# Reading the interface of a minibinder with an RHS repeat protein

An arginine sits on one strand of the target, an RHS repeat protein from Lysinibacillus, where it meets a helix, a loop and a strand of a 78-residue minibinder. Every structure and binding effect described here comes from a model, and none should be taken as an experimental result.

Target sequence: MDIRQAWGNCISTTNPLGATEKFHYDHLNRLVRAHLSDGNDVQLKYNAYDDIIFAKDNHTQVAFDYTILGSLTSRKQGGKKVQFTYDTEEQLTAVINERGEAYTFERDTKGHIIKEIGFDDMEKTYERSPAGLVQRIQRPGNRWTAYQHDNLGNVIQTTMMARGKRLPMIKIVRY

Starting binder: MDLEELLKANLEEFDIIILAIPIPSSSSESSVEKSADELEEEVREIIEEYEPDKKFKIKRIIIRTPSGVQVLFLIYFL

Predicted complex (target, then binder):
Amino acid sequence: MDIRQAWGNCISTTNPLGATEKFHYDHLNRLVRAHLSDGNDVQLKYNAYDDIIFAKDNHTQVAFDYTILGSLTSRKQGGKKVQFTYDTEEQLTAVINERGEAYTFERDTKGHIIKEIGFDDMEKTYERSPAGLVQRIQRPGNRWTAYQHDNLGNVIQTTMMARGKRLPMIKIVRY
Amino acid sequence: MDLEELLKANLEEFDIIILAIPIPSSSSESSVEKSADELEEEVREIIEEYEPDKKFKIKRIIIRTPSGVQVLFLIYFL
């Protein structure tokens, strides 16, 4: 059962098991506090663009920073900071962990990821069809996964190589 | 931002994770719930891939603002 303000904001819910949650909104009708049925108490703050810049619950809090276009540039939680960098098209180019190590992404001219370099300098590369469908993922140690697609772009067959040994094919069907 | 990229950065650093992820706002209320279900399952699958030995709980809250709809995930490692 949902109870709503005159403006459509849900201020209370009770599920079929009798557990109740309560919600509070600011003058712009944005959620600023939630009292969850497990006793957790969530608080939120926003910038002028409706991005969440601060969230806390009973256990921790997190702060967020963004580009002018709304892409996340940093996340700070528990004294630890993770940073995100972007190219001129707002596509992610690196994740920088608290130790200053980078996880980097290379992209083709269509913006699809073709290579990742992890925090340990291990490489993962992607081979793609002209339509951008992933045909093969190459990992360190001569490990790889290959995919076949139907005319609708669904994966219909998966083949894997692990530690120089070919694994049984796995069929995955999606619409 | 790709959800997998975001989670990778956070899974190594934190025992409790709070994420806010946008979803399409033009959807009906039932479509918003379906999108949130699909997003939660994707989050769960990624965590299970990178932290297969950890148990966790996911709680979500759907946040509506004038600029759109976001799903807030509260992820607790047990």

That arginine is the target's R75. Each variant below alters the binder and is compared with the reference, the best design up to that point. Substitutions carry forward only when a variant becomes the reference.

## The first helix beside the arginine

Is the binder improved by N to L at position 10? In the first helix, N10 lies against the target's R75 and hydrogen-bonds to it.

Prediction: It appears so, and this variant becomes the reference. L10 gives up the hydrogen bond but still rests on R75. Arginine has a hydrocarbon stem beneath its charged tip, which may suit leucine better than a polar amide.

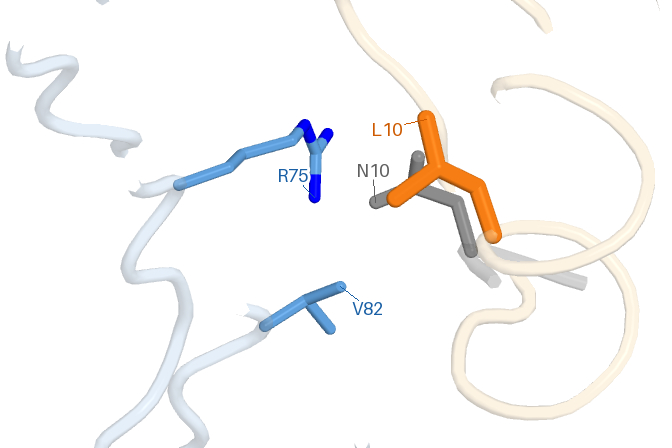
N to L at position 10 near target R75 and V82, with the old side chain gray, the new one orange and target residues blue. Dashes in these pictures mark polar contacts in a single prediction; only those that persist from model to model count as bonds in the text.

## The turn between the second and third strands

Can P to G at position 66 be regarded as beneficial? The binder's P66 sits in a loop and leans on the target's R30.

Prediction: No, it is inconsequential. G66 leaves R30 and only grazes the target's D50, so the proline contact seems dispensable.

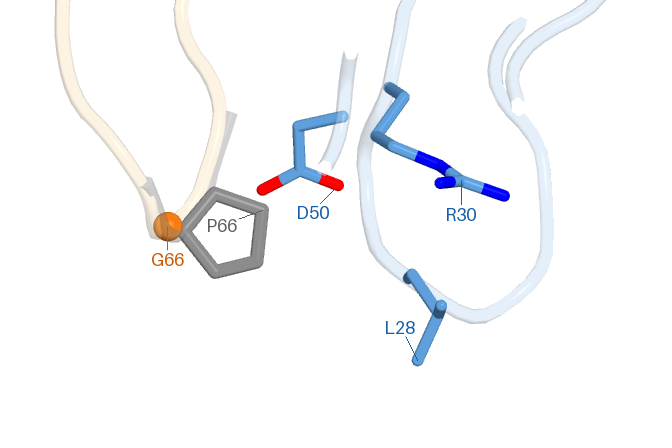
P to G at position 66, with target L28, R30 and D50.

Do T to R at position 65 and S to F at position 67 together make a better binder? T65, ending the second strand, touches the target's R30 and D50. In the loop, S67 hydrogen-bonds to D50 through both backbone and side chain.

Prediction: No, a far worse one. The model cannot place this variant reliably. Arginine might repel R30, and phenylalanine lacks serine's hydroxyl, but neither substitution can be blamed individually.

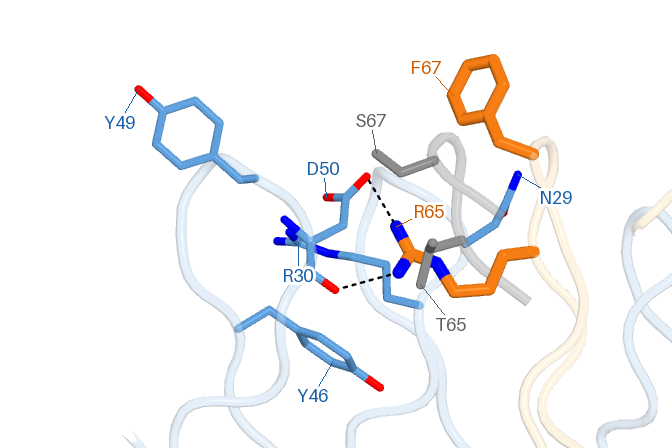
T to R at position 65 and S to F at position 67, with target R30, Y46, Y49 and D50.

## The first helix and first strand

What happens to modelled affinity with E to D at position 5 and I to V at position 18? Helical E5 rests on the target's F105. I18, in the first strand, touches the target's A55, T60 and V62, and its backbone hydrogen-bonds to R75.

Prediction: Affinity falls. No dependable bound structure emerges. Each side chain is shortened by a carbon, so either may lose its reach.

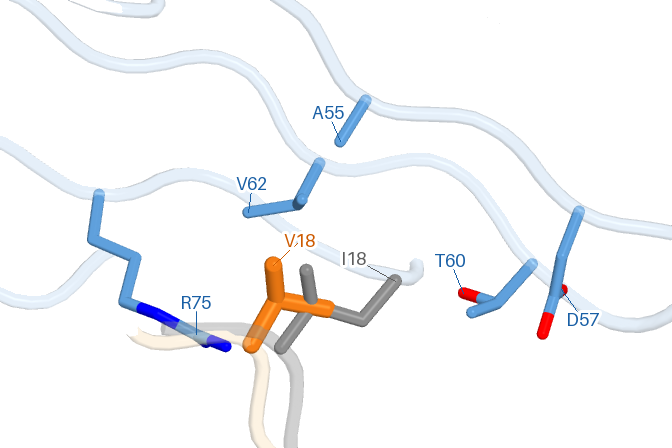
I to V at position 18, one of the paired substitutions, with target A55, T60, V62 and R75.

True or false: K to V at position 8 loosens predicted binding. From the helix, K8 hydrogen-bonds to the target's Y103 but lies near the like-charged K124.

Prediction: False; binding is roughly equal. V8 makes no lasting target contact. Relief from repulsion may offset the lost bond, or both may matter little.

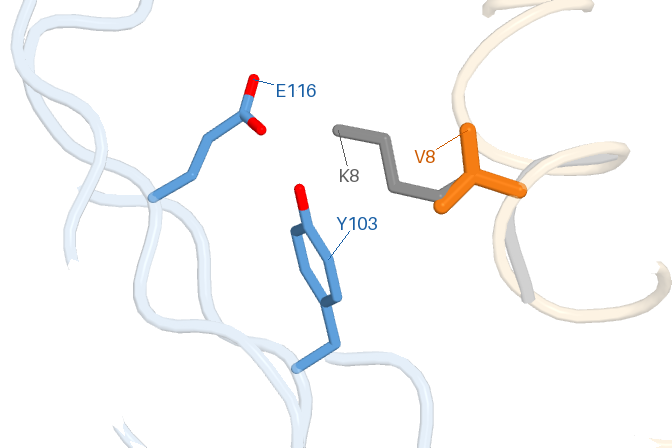
K to V at position 8, with target Y103 and E116.

Does E to L at position 12 weaken or strengthen modelled binding? E12, late in the helix, lies against the target's F119.

Prediction: Neither; it holds steady. L12 touches the target's Y103 as well as F119, and the binder's F14 picks up R75. The contacts do not explain why this brings no gain.

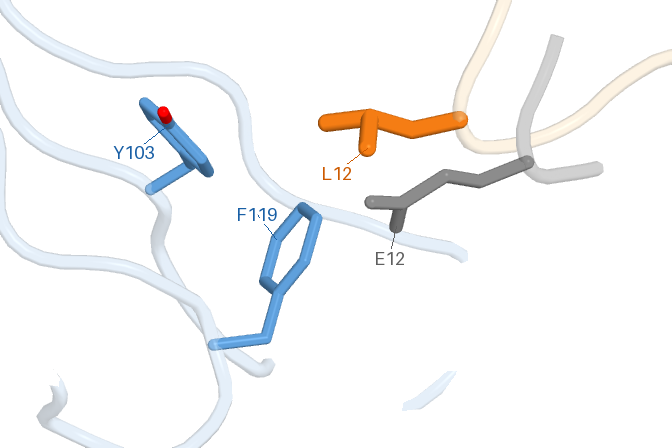
E to L at position 12, with target Y103 and F119.

## The loop after the helix, with other sites

Is the binder improved by F to Y at position 14 plus P to M at position 66? F14 nestles against the target's Q77, K80 and V82, while P66 touches its R30.

Prediction: It appears not; little changes. Y14 loses V82 but hydrogen-bonds to the backbone of K80, perhaps an even trade. M66 merely brushes the target's D50, and the binder's S67 gains a hydrogen bond to the backbone of target Y49.

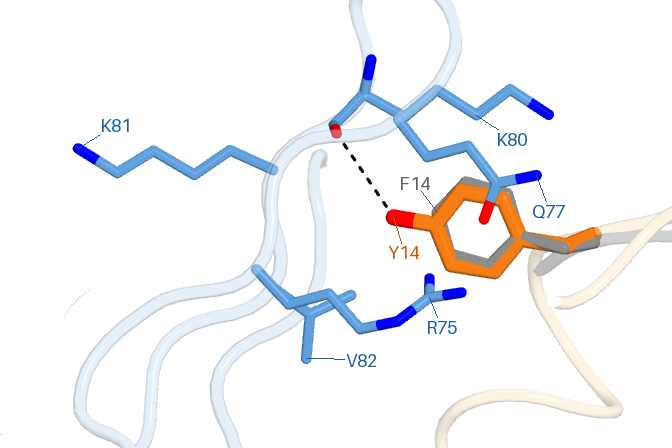
F to Y at position 14, one of the paired substitutions, with target Q77, K80 and V82.

Is it beneficial to combine F to H at position 14 with A to Y at position 20? F14 covers the target's Q77, K80 and V82, and A20, in the first strand, just reaches its I52.

Prediction: No, it is strongly detrimental. The bound arrangement becomes uncertain. Histidine is smaller and more polar than phenylalanine, and tyrosine may not fit in alanine's space. Either could be responsible.

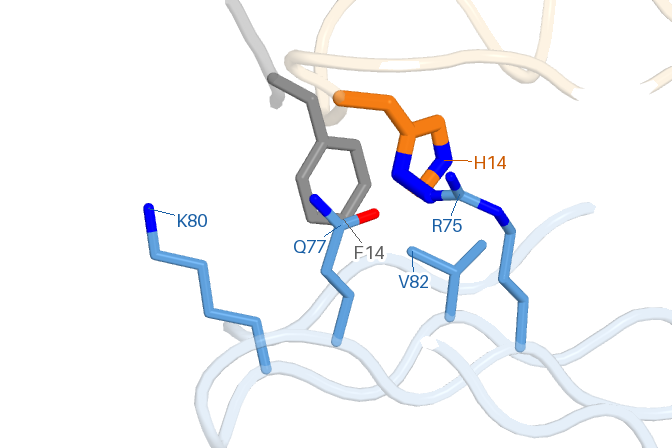
F to H at position 14, one of the paired substitutions, with target R75, Q77, K80 and V82.

## The third strand and nearby turn

Does L to I at position 74 give the better binder? L74, in the third strand, makes only glancing contact with the target's L36, V42 and D57.

Prediction: No, a worse one. I74 skims the target's N40, V42 and D57, and the binder's Y76 loses target H59. Isoleucine branches closer to the backbone, which may disturb neighbouring side chains.

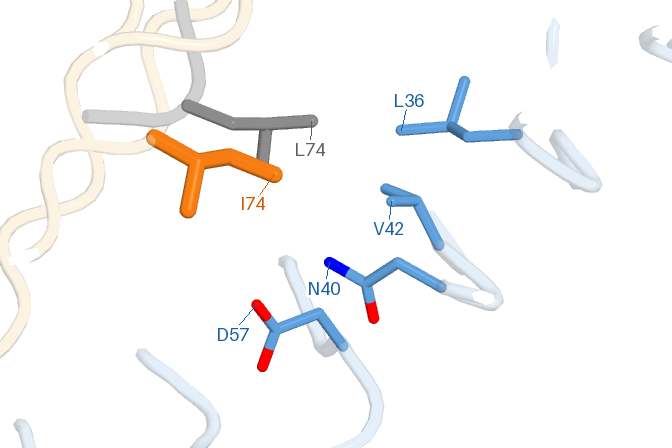
L to I at position 74, with target L36, N40, V42 and D57.

What do L to M at position 10 and L to F at position 74 do to expected affinity? L10 rests on the target's R75, and L74 lightly meets its L36, V42 and D57.

Prediction: They lower it. M10 keeps R75, and F74 presses on V42 and D57, but the binder's E12 and K59 lose target F119 and L36, respectively. The larger ring might shift the binder, though methionine's part cannot be separated out.

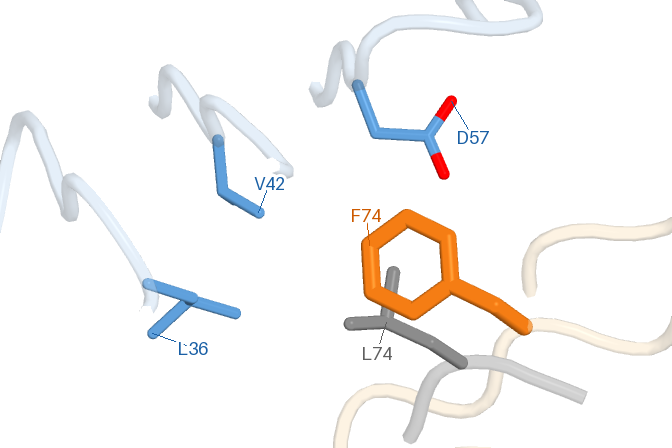
L to F at position 74, one of the paired substitutions, with target L36, V42 and D57.

True or false: G to K at position 68 loosens predicted binding. G68 begins the third strand and has no consistent contact with the target.

Prediction: False; it binds more tightly and becomes the reference. K68 lies along the target's D50 and forms a salt bridge with D51. The binder's T65 gains target Y46, while E12 and S67 lose some packing. A positive charge probably suits these adjacent acids.

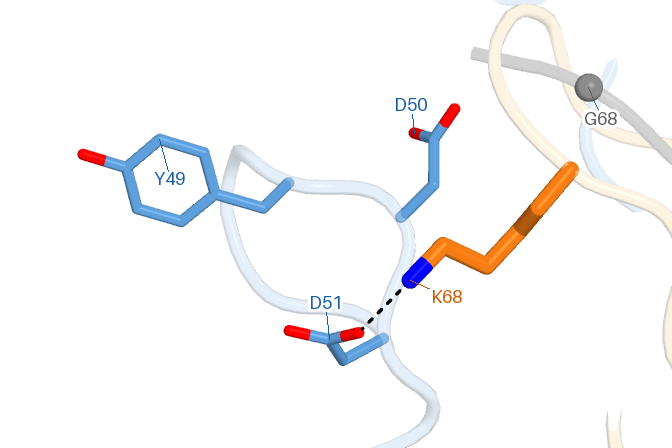
G to K at position 68, with target Y49, D50 and D51.

## Across the helix and strands

Do E to I at position 13 and I to F at position 18 weaken or strengthen modelled binding? At the helix's end, E13 forms a salt bridge with the target's R99, sits near its like-charged E98, and has a backbone hydrogen bond to K80. I18 touches the target's T60 and V62, with a backbone bond to R75.

Prediction: They strengthen it greatly, making this the reference. Both backbone bonds survive. I13 settles against the target's V82, N97 and F119, while F18 adds A55, K56 and D57. The binder's L10 moves from target R75 to F84. Burying more nonpolar surface is a likely reason, though the gain belongs to the pair.

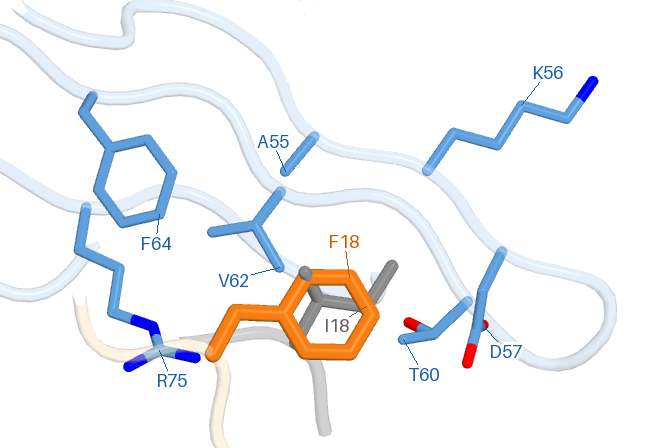
I to F at position 18, one of the paired substitutions, with target A55, K56, D57, T60, V62 and R75.

Is the binder improved by A to V at position 9 with L to M at position 74? Helical A9 meets the target's V95, Y103 and F119, and L74 grazes its N40 and V42.

Prediction: It appears not; binding is about the same. V9 adds the target's F105 and M74 rests on V42, but the binder's K8 and L72 lose target Y103 and L44, respectively. Gains and losses may cancel.

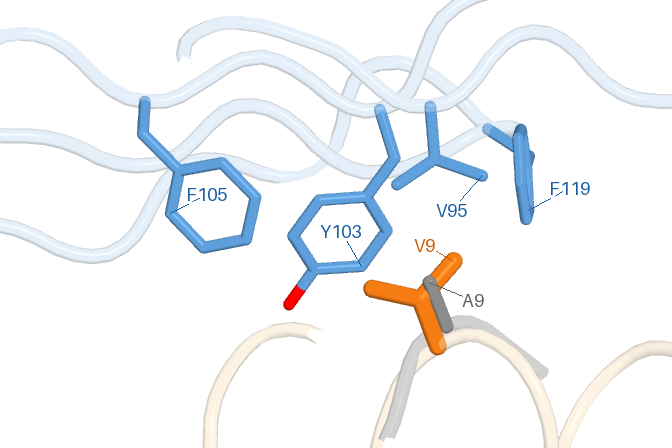
A to V at position 9, one of the paired substitutions, with target V95, Y103, F105 and F119.

Can A to V at position 9 be regarded as beneficial on its own? A9 again starts against the target's V95, Y103 and F119.

Prediction: No, it makes no real difference. V9 again reaches F105 as the binder's K8 loses Y103. This suggests that methionine at 74 is also close to neutral.

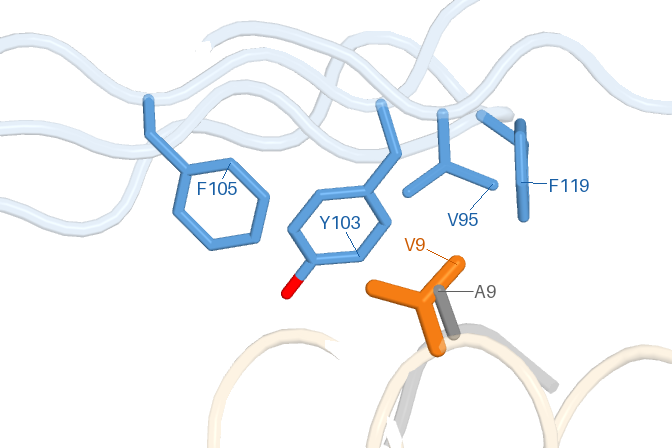
A to V at position 9 alone, with target V95, Y103, F105 and F119.

Does F to L at position 18 give the better binder? F18 spans the target's A55, K56, D57, T60 and V62, with its backbone bonded to R75.

Prediction: No, a worse one. L18 keeps these contacts except V62, and the binder's I13 loses its backbone bond to target K80. Leucine probably fills the site less completely, supporting a role for the ring itself.

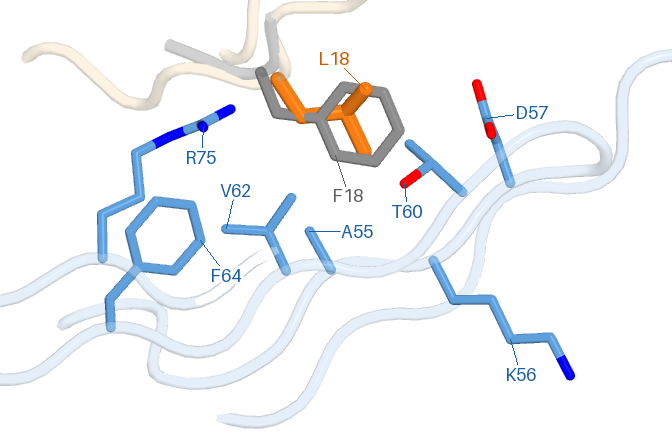
F to L at position 18, with target A55, K56, D57, T60, V62 and R75.

## What this target wants from a binder

The best design carries L10, I13, F18 and K68, and is predicted to bind far better than the starting design.

Final binder: MDLEELLKALLEIFDIIFLAIPIPSSSSESSVEKSADELEEEVREIIEEYEPDKKFKIKRIIIRTPSKVQVLFLIYFL

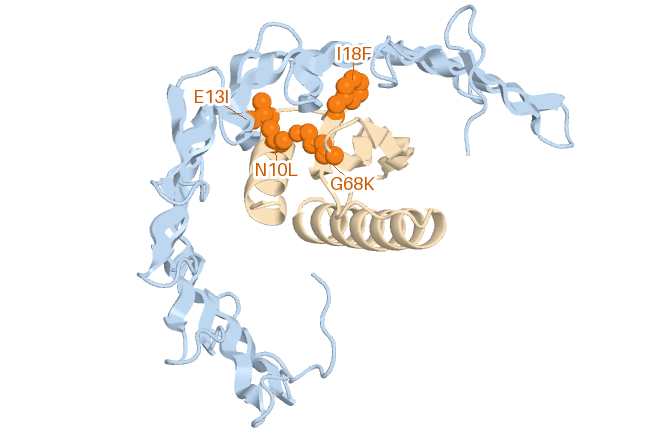
The whole final complex, with the target pale blue, the binder pale orange and side chains that differ from the start as orange spheres.

The predictions favor a nonpolar helix face, with leucine at 10 against the target's F84 and isoleucine at 13 against its V82 and F119, although I13 is only tested alongside F18. They favor phenylalanine at 18, on a strand whose backbone bonds to the target's Q77 and R75, and accept phenylalanine or tyrosine at 14. At the acidic end of the site, they favor lysine at 68 near the target's D50 and D51, with T65 and S67 retained as hydrogen-bonding partners of D50.

Binder positions 8, 9, 12 and 66 tolerate the substitutions tried, without predicted gain. The predictions argue against leucine at 18 and isoleucine at 74. They also disfavor D5 with V18, M10 with F74 and, most strongly, R65 with F67 and H14 with Y20, each a warning about the pair rather than either residue alone.